# Shaping a minibinder's interface with a YhcH/YjgK/YiaL family protein

The target is a YhcH/YjgK/YiaL family protein from Mycoplasmopsis agassizii, and the binder is an 87-residue helical minibinder.

Target sequence: MIIDKLSNLSRYKSIDKNFAKAVEYIEKTDLSKLGYGKFEISGSDIFLLKMEVDTYDYESSQYEVHNVYADLHISQDSDEVHFFERGELMERTKMEYDKNGDVALYELDSTRNKLQPLVGEFIFFWPGEAHAPKTTDKIRKMDKIIIKINTEKR

Starting binder: MTVRELAEEKIEEFAAELEEEEGITLSDEELPEFAEELPDYLQADGADAAILLRKKRKEEDMSEEEYERFVRIVQRALKMFARQPRQ

Backbone model:
Amino acid sequence: MIIDKLSNLSRYKSIDKNFAKAVEYIEKTDLSKLGYGKFEISGSDIFLLKMEVDTYDYESSQYEVHNVYADLHISQDSDEVHFFERGELMERTKMEYDKNGDVALYELDSTRNKLQPLVGEFIFFWPGEAHAPKTTDKIRKMDKIIIKINTEKR
Amino acid sequence: MTVRELAEEKIEEFAAELEEEEGITLSDEELPEFAEELPDYLQADGADAAILLRKKRKEEDMSEEEYERFVRIVQRALKMFARQPRQ
């Protein structure tokens, strides 16, 4: 997991080849001008989701674990909380792994790692890391930008 | 243009592509129902899409074959309606 200023993205380009391509796209693109939808940056290897979502509150929030794609969250709301945990510490399955969504869901049994990136910051999760995004004090609408990055070699 | 407007504008083109690429024909009853649901899938992340698919399966009491068919329909739509980012 990485949390930093969006202006520092280039610091991390060496961690993965597709991550480096995603950084180059972000550096050249005004994301605020994108409409809602799914945008292919590099076929199925790198794509961007821009959405308006319903948030979870602390009682309804849940851990996600992805097997294929890493998550690069570009903060759109400074009140959004992400919980983080090592995937191997997940205990109570809420939804078994679904290959179509590349996701398994787990109950929010641990809140020891609470992260709150400000607007102008990002948070990055590797495949296998558990994260509980889209959490706010009260359920409401919120904009989200997520870049999904296939970090597996082909 | 909104995701809903795009879906409404292109739903017939989607139905033709679905038949050509997947060999799936939507019935006269299925097509308008899917057109209403499509914007929700186009705006979902992977987790929310998986939740929507499981909810749909339960609501319709789908067999495994019916569910696999529906997943193929949704996946084709997600592929066709993927946008290219502006340069």
């Amino acid at each position: 997991m990485i949390i930093d200023k969006l202006s520092n993205l280039s610091r991390y380009k060496s961690i993965d080849k597709n991550f480096a391509k995603a950084v180059e796209y972000i550096e050249k693109t005004d994301l605020s001008k994108l409409g809602y939808g799914k945008f292919e940056i590099s076929g199925s290897d790198i794509f961007l989701l821009k959405m308006e979502v319903d948030t979870y509150d602390y009682e309804s929030s849940q851990y996600e674990v992805h097997n294929v794609y890493a998550d690069l969250h570009i903060s759109q709301d400074s009140d959004e909380v992400h919980f983080f945990e090592r995937g191997e510490l997940m205990e109570r399955t809420k939804m078994e792994y679904d290959k179509n969504g590349d996701v398994a869901l787990y109950e929010l049994d641990s809140t020891r790692n609470k992260l709150q990136p400000l607007v102008g910051e990002f948070i990055f999760f590797w495949p296998g890391e558990a994260h509980a995004p889209k959490t706010t004090d009260k359920i409401r609408k919120m904009d989200k930008i997520i870049i999904k990055i296939n970090t597996e070699k082909r | 243009m909104t995701v809903r407007e795009l879906a409404e504008e292109k739903i017939e083109e989607f139905a033709a592509e679905l038949e050509e690429e997947e060999g799936i024909t939507l019935s006269d009853e299925e097509l308008p129902e899917f057109a209403e649901e499509l914007p929700d899938y186009l705006q979902a992340d992977g987790a929310d899409a998986a939740i929507l698919l499981r909810k749909k399966r339960k609501e319709e009491d789908m067999s495994e074959e019916e569910y696999e068919r529906f997943v193929r329909i949704v996946q084709r739509a997600l592929k066709m309606f993927a946008r290219q980012p502006r340069q």

The site spans several target strands and their neighboring loops. Binder helix 3 initially lies against target Glu64, Met95, Asp98, Val103 and Leu105, while binder Asp45 and Asp48 form salt bridges with target Lys134. Binder Arg83, in the tail, hydrogen-bonds to the target backbone at Tyr36, Lys38 and Glu40.

All structures and binding effects here are model predictions, not laboratory observations. Each step applies one or more swaps to the incumbent, the best binder so far.

## The tail and helix 3

The first step is p.Ala82Tyr, at a tail alanine that only grazes target Lys38. It scores level with the starting design, which remains the incumbent. The tyrosine does rest against Lys38, but that contact apparently adds little.

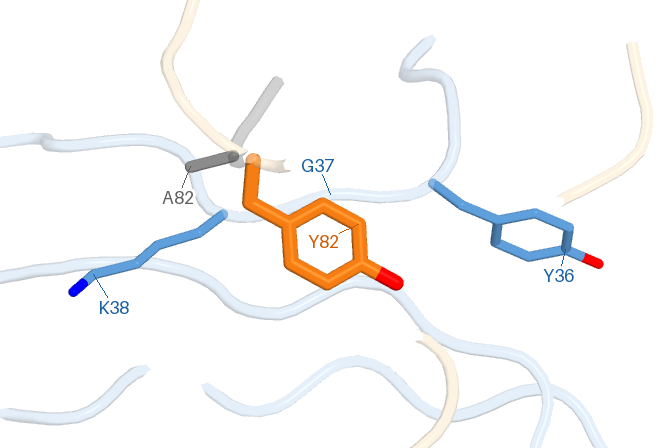
The p.Ala82Tyr swap near target Tyr36, Gly37 and Lys38, with the old binder laid onto the new pose, the old side chain gray, the new one orange and target residues blue. In every panel, a dashed line is a polar contact in that particular model; the text follows the consensus of the predictions, so the two can differ.

Next comes p.Ala44Tyr + p.Ala50Tyr + p.Pro85Val. Binder Ala44 brushes target Met51, Ala50 sits on target Asp98, and Pro85 on target Tyr25. The combination is computed to be strongly unfavorable, and the model cannot place the binder reliably. Aromatic rings may overfill spaces that held methyl groups, though no single swap can be blamed.

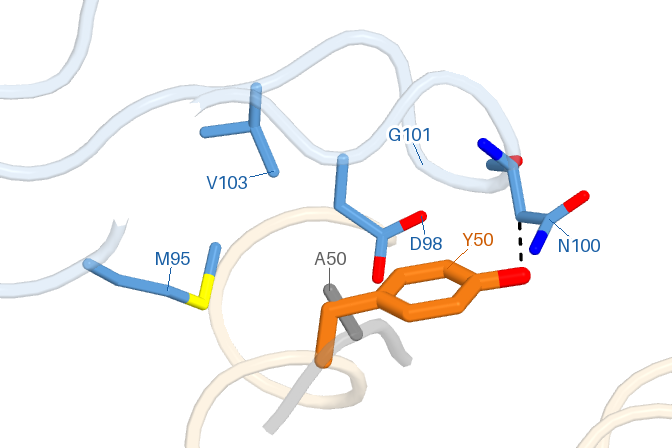
The p.Ala50Tyr swap with target Met95, Asp98, Asn100, Gly101 and Val103.

The swap p.Ala50Val changes only the helix 3 alanine facing target Asp98. It scores far above the incumbent and replaces it. Valine reaches target Met95 and Asn100 as well as Asp98, and binder Gln43 settles onto target Tyr36. A compact, branched side chain probably fills a hollow in this loop that alanine leaves partly empty.

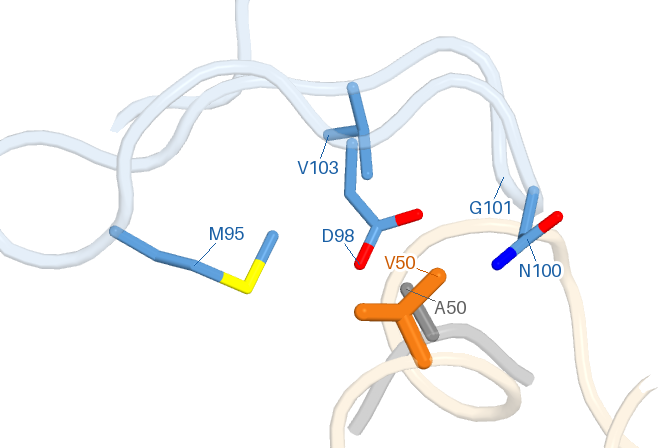
The p.Ala50Val swap with target Met95, Asp98, Asn100, Gly101 and Val103.

## Helices 2 and 4, near target Tyr36 and Lys38

In helix 4, p.Leu78Ala shortens a leucine that makes only glancing contact with target Lys38. The result is computed to be unfavorable. Alanine grazes Lys38 too, but binder Gln43 leaves target Tyr36, suggesting that the leucine helps position the binder indirectly.

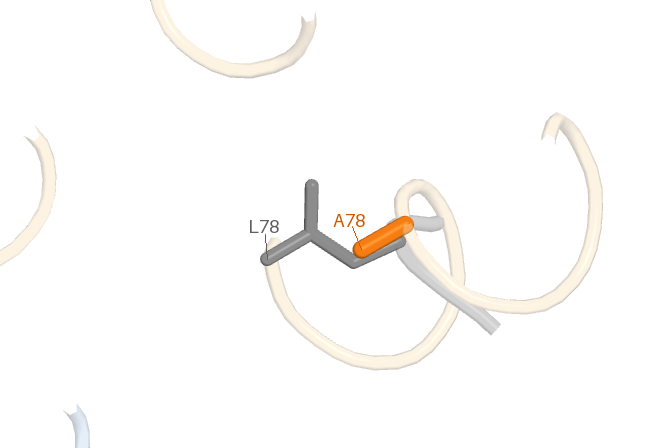
The p.Leu78Ala swap, with no target residue near enough to draw.

With p.Gln43Leu + p.Lys79Asp + p.Arg83Met, the residues replaced are Gln43 on target Tyr36, Lys79 with no lasting contact, and Arg83, which now only skims target Lys38 and Glu40. This variant scores below the incumbent. Leu43 keeps the Tyr36 contact, Asp79 brushes Lys38, and Met83 lies on target Phe39 with a backbone hydrogen bond to Lys38. Binder Val71 also meets target Asn100. These contacts do not explain the decline.

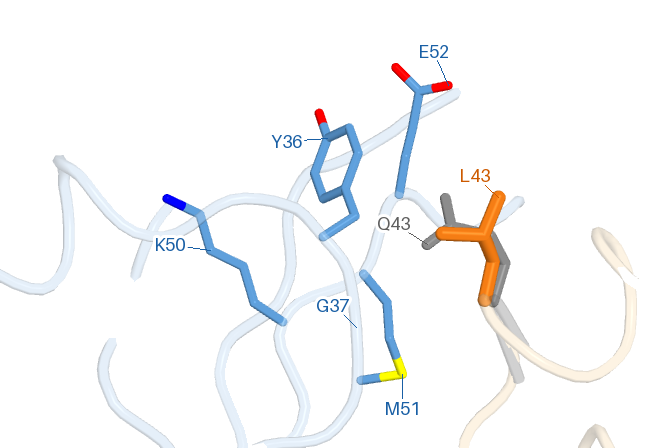
The p.Gln43Leu swap with target Tyr36, Gly37, Lys50, Met51 and Glu52.

On its own, p.Gln43Ala trims the helix 2 side chain that rests on target Tyr36. The score falls far below the incumbent's. Alanine loses Tyr36 and only skims target Met51, Glu52 and Val53, while binder Val50 shifts from target Asn100 to Val103. Glutamine's reach to the aromatic ring likely helps hold the binder in register.

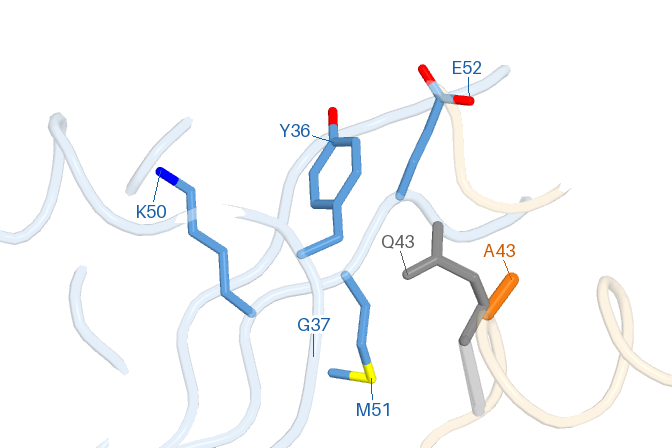
The p.Gln43Ala swap with target Tyr36, Gly37, Lys50, Met51 and Glu52.

## The salt bridges and their surroundings

The step p.Asp45Met + p.Arg54Ile + p.Ala82Gln alters two charged residues and the tail. Binder Asp45 lies on target Met51 and pairs with Lys134, despite the like charge of nearby Glu64. Arg54 lies on target Met95 and pairs with Asp98, and Ala82 now contacts target Lys38 and Glu40. The set is computed to be highly unfavorable, with no dependable binding mode. Losing both salt bridges is a plausible cause, although their separate contributions are unknown.

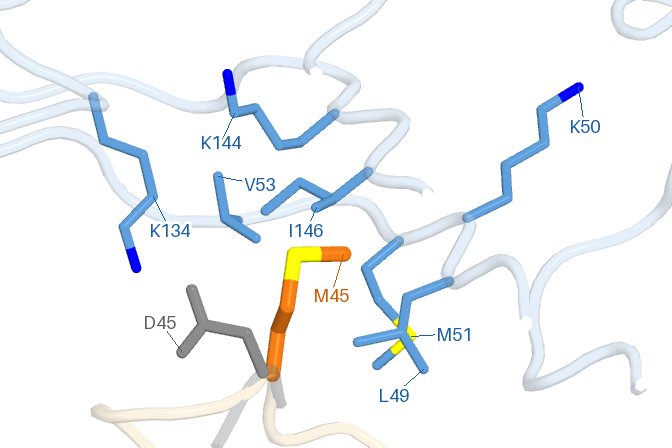
The p.Asp45Met swap with target Leu49, Lys50, Met51, Val53, Lys134, Lys144 and Ile146.

In p.Gln43Lys + p.Arg54Asn + p.Arg83Glu, the old residues respectively rest on target Tyr36, engage Met95 and Asp98, and graze Lys38 and Glu40. The variant scores far below the incumbent, and its placement is uncertain. Asparagine cannot form the salt bridge and glutamate could repel target Glu40, but any of the three swaps may contribute.

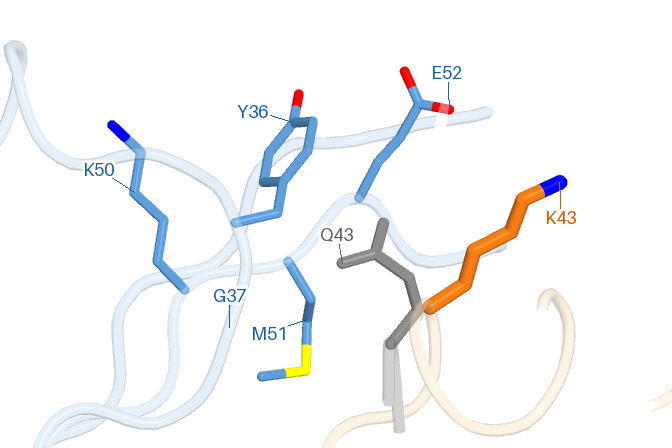
The p.Gln43Lys swap with target Tyr36, Gly37, Lys50, Met51 and Glu52.

## The target strand from Gly37 to Glu40

The swap p.Leu78Tyr puts a ring in place of the leucine that skims target Lys38. It is computed to be very unfavorable. Tyrosine presses on Lys38, and binder Asp45, Val50 and Val71 pick up target Ile146, Val103 and Asn100, respectively. However, Gln43 loses Tyr36 and Val50 loses Asn100. Since alanine here also dislodges Gln43, leucine's size and shape seem to suit the fit.

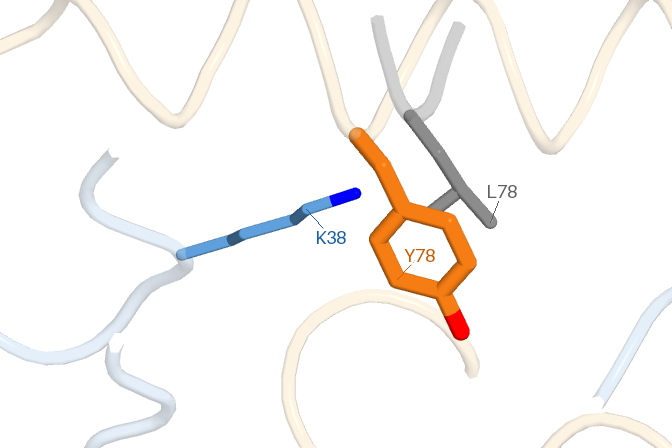
The p.Leu78Tyr swap beside target Lys38.

Farther along the tail, p.Pro85Arg replaces a proline with no persistent target contact in the incumbent. It scores far below that design, and the model finds no trustworthy arrangement of the complex. Contacts offer no explanation, though proline's rigid ring may restrain the tail.

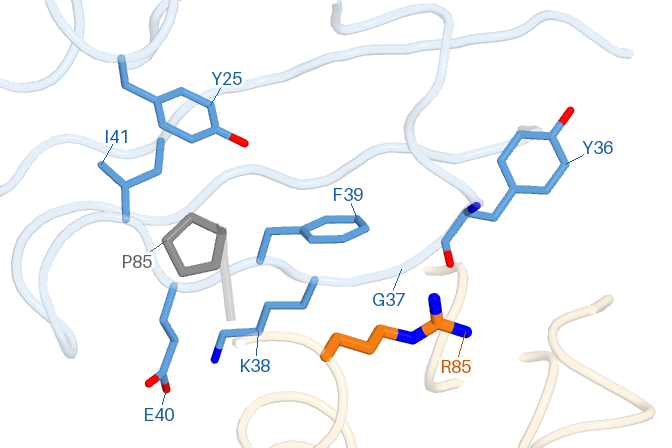
The p.Pro85Arg variant laid onto the earlier design's pose, with target Tyr25 and the stretch from Tyr36 to Ile41.

Three alanines change in p.Ala44Met + p.Ala49Met + p.Ala82Val. Ala44 brushes target Met51, Ala49 has no stable partner, and Ala82 lies on target Lys38 and Glu40. The set is computed to be favorable and becomes the incumbent. Val82 adds target Phe39, while Met44 lightly touches target Leu49 and Met51, and Met49 skims Asn100 and Gly101. Binder Val71 gains target Asn100, and Arg83 regains its hydrogen bond to the Tyr36 backbone. Fuller nonpolar packing may explain the gain, which belongs to the swaps together.

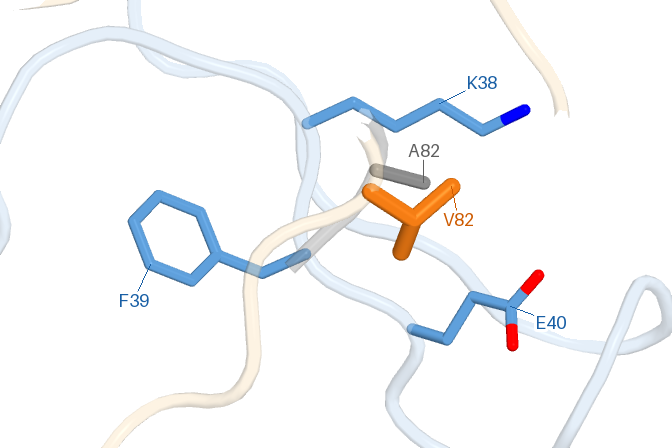
The p.Ala82Val swap with target Lys38, Phe39 and Glu40.

## The turn into helix 3, and the tail

The step p.Leu42Phe + p.Gly46Asn + p.Ala47Leu enlarges three neighboring residues. Leu42 grazes target Gly37 and Lys38, Gly46 grazes Gly101 and Val103, and Ala47 sits against Glu64 and Val103. The design scores far below the incumbent. Phe42 only brushes Gly37, Asn46 meets Gly101, and Leu47 adds target Leu105. Meanwhile, binder Ile51 loses Leu105, Asp48 loses a hydrogen bond to target Tyr56, and Val3 leaves target Tyr36. The added bulk may wedge helix 3 away.

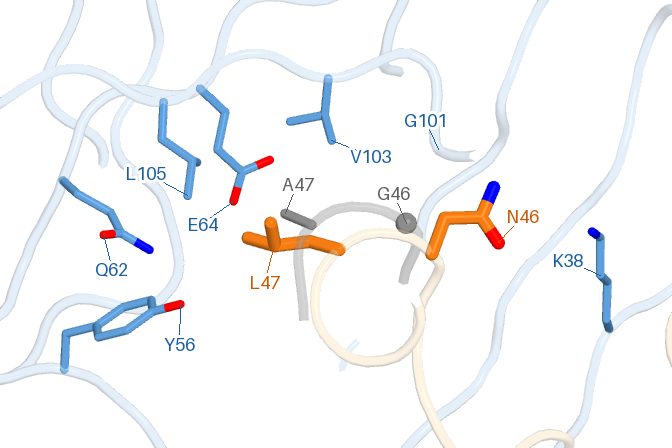
The p.Ala47Leu and p.Gly46Asn swaps with target Lys38, Tyr56, Gln62, Glu64, Gly101, Val103 and Leu105.

In p.Thr25Val + p.Ala35Val + p.Arg83Met, only Arg83 has steady target contacts, lying on Phe39 and hydrogen-bonding to the backbone of Tyr36 and Lys38. This design scores above the incumbent and takes its place. Met83 gives up the Tyr36 bond but keeps the one to Lys38 and spreads across Gly37, Lys38 and Phe39. Binder Val3 leaves Tyr36, and neither new valine engages the target. Methionine's flexible, nonpolar chain may suit this strand, but it also appeared in an earlier unfavorable set, so its own share is uncertain.

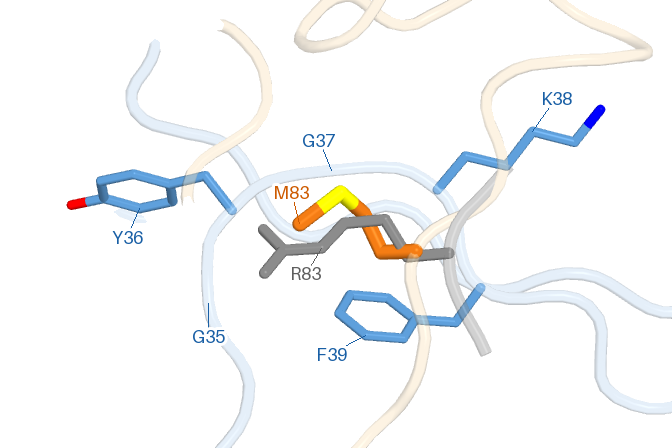
The p.Arg83Met swap with target Gly35, Tyr36, Gly37, Lys38 and Phe39.

Within helix 3, p.Gly46Gln + p.Asp48Asn + p.Arg54Met replaces the glycine near target Gly101 and Val103, the aspartate bonded to Tyr56 and Lys134, and the arginine on Met95 and Asp98. The outcome is computed to be strongly unfavorable. The binder adopts a different pose, with Gln46 on target Met51, Asn48 on Val103, and Met54 on Lys38 and Phe47. Removing the salt bridges while crowding the glycine position probably unseats the helix.

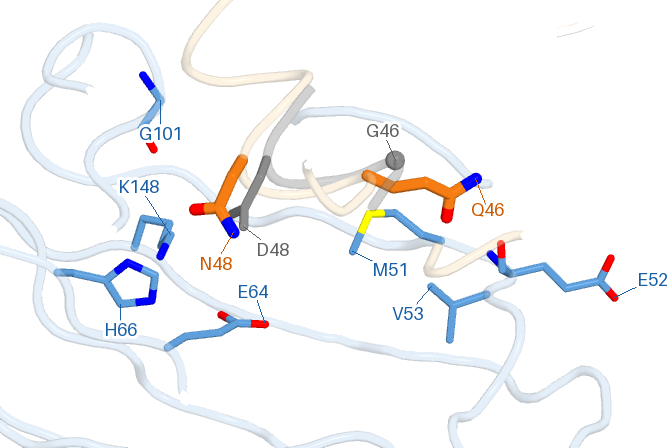
The p.Asp48Asn and p.Gly46Gln swaps, with the old binder laid onto the new pose, near target Met51, Glu52, Val53, Glu64, His66, Gly101 and Lys148.

The swap p.Met83Glu changes the residue covering target Gly37, Lys38 and Phe39. It scores far below the incumbent. Glutamate keeps Phe39 and forms backbone hydrogen bonds with Lys38 and Glu40, but no longer covers Gly37 and Lys38. Binder Gln84 bonds to Glu40, Pro85 moves from Phe39 to target Tyr25 and Glu40, and Leu78 loses a backbone hydrogen bond to Lys38. The extra bonds apparently cannot offset lost packing and a negative charge near Glu40.

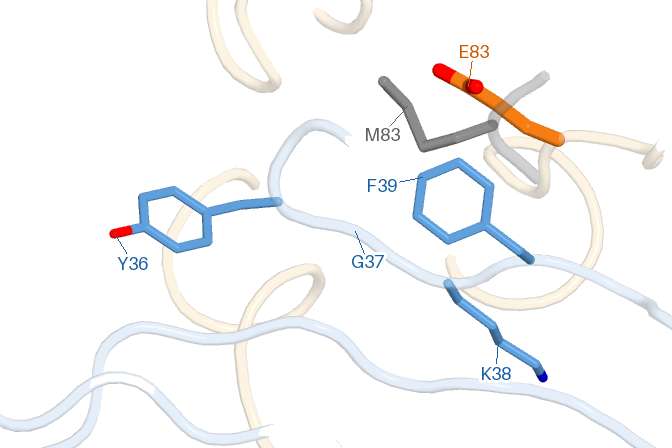
The p.Met83Glu swap with target Tyr36, Gly37, Lys38 and Phe39.

With p.Gln43Ser + p.Ala47Glu + p.Val71Leu, the old residues rest on target Tyr36, on Glu64 and Val103, and on Asn100, respectively. The combination is computed to be highly unfavorable. Ser43 merely brushes target Met51. Glu47 keeps alanine's contacts and pairs with target Lys134, but sits close to the like-charged Glu64. Leu71 stays on Asn100, to which binder Gln75 now hydrogen-bonds. Charge repulsion and the lost Tyr36 contact are both likely costs.

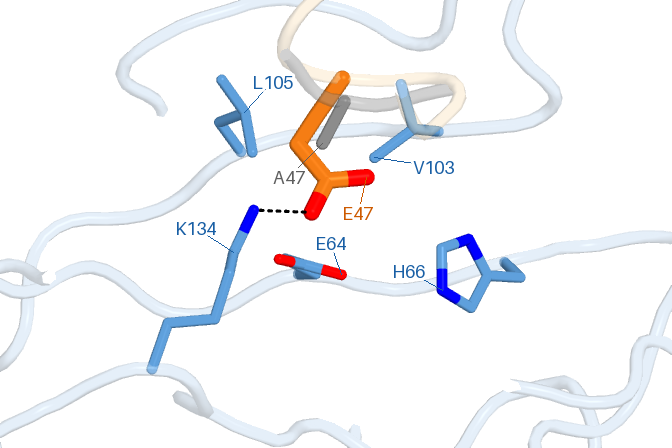
The p.Ala47Glu swap with target Glu64, His66, Val103, Leu105 and Lys134.

## What the target asks of a binder

The best design carries p.Thr25Val + p.Ala35Val + p.Ala44Met + p.Ala49Met + p.Ala50Val + p.Ala82Val + p.Arg83Met. It scores far above the start, and its interface is predicted with confidence.

Final binder: MTVRELAEEKIEEFAAELEEEEGIVLSDEELPEFVEELPDYLQMDGADMVILLRKKRKEEDMSEEEYERFVRIVQRALKMFVMQPRQ

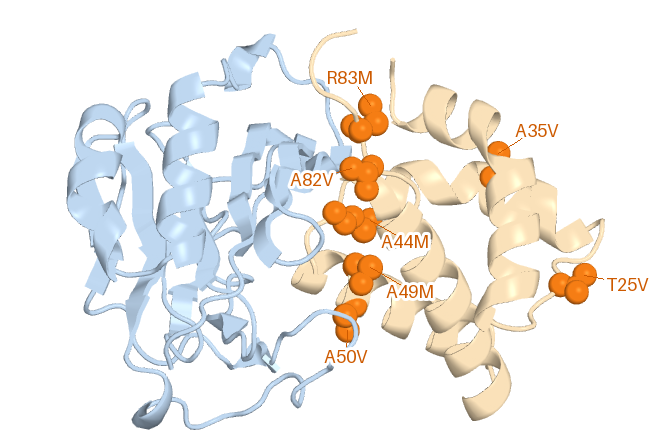
The whole final complex, with the target pale blue, the binder pale orange and side chains that differ from the start as orange spheres.

Along helix 3, the predictions favor compact nonpolar side chains between charged anchors. Binder Val50, against target Met95, Asp98 and Asn100, is the clearest single gain. Small residues remain at 46 and 47, and Ile51 covers target Leu105. Binder Asp45 and Asp48 pair with target Lys134, and Arg54 with Asp98, although these anchors were only ever changed in groups.

Elsewhere, the predictions favor Gln43 reaching target Tyr36, leucine at 78, and a tail of Val82, Met83 and Pro85 gathered around target Phe39, with a backbone hydrogen bond from Met83 to Lys38. They disfavor shortening Gln43, resizing Leu78, putting arginine at 85 or placing glutamate at 83. With less certainty, they also argue against bulk at the start of helix 3, more negative charge beside target Glu64, and removal of the salt bridges.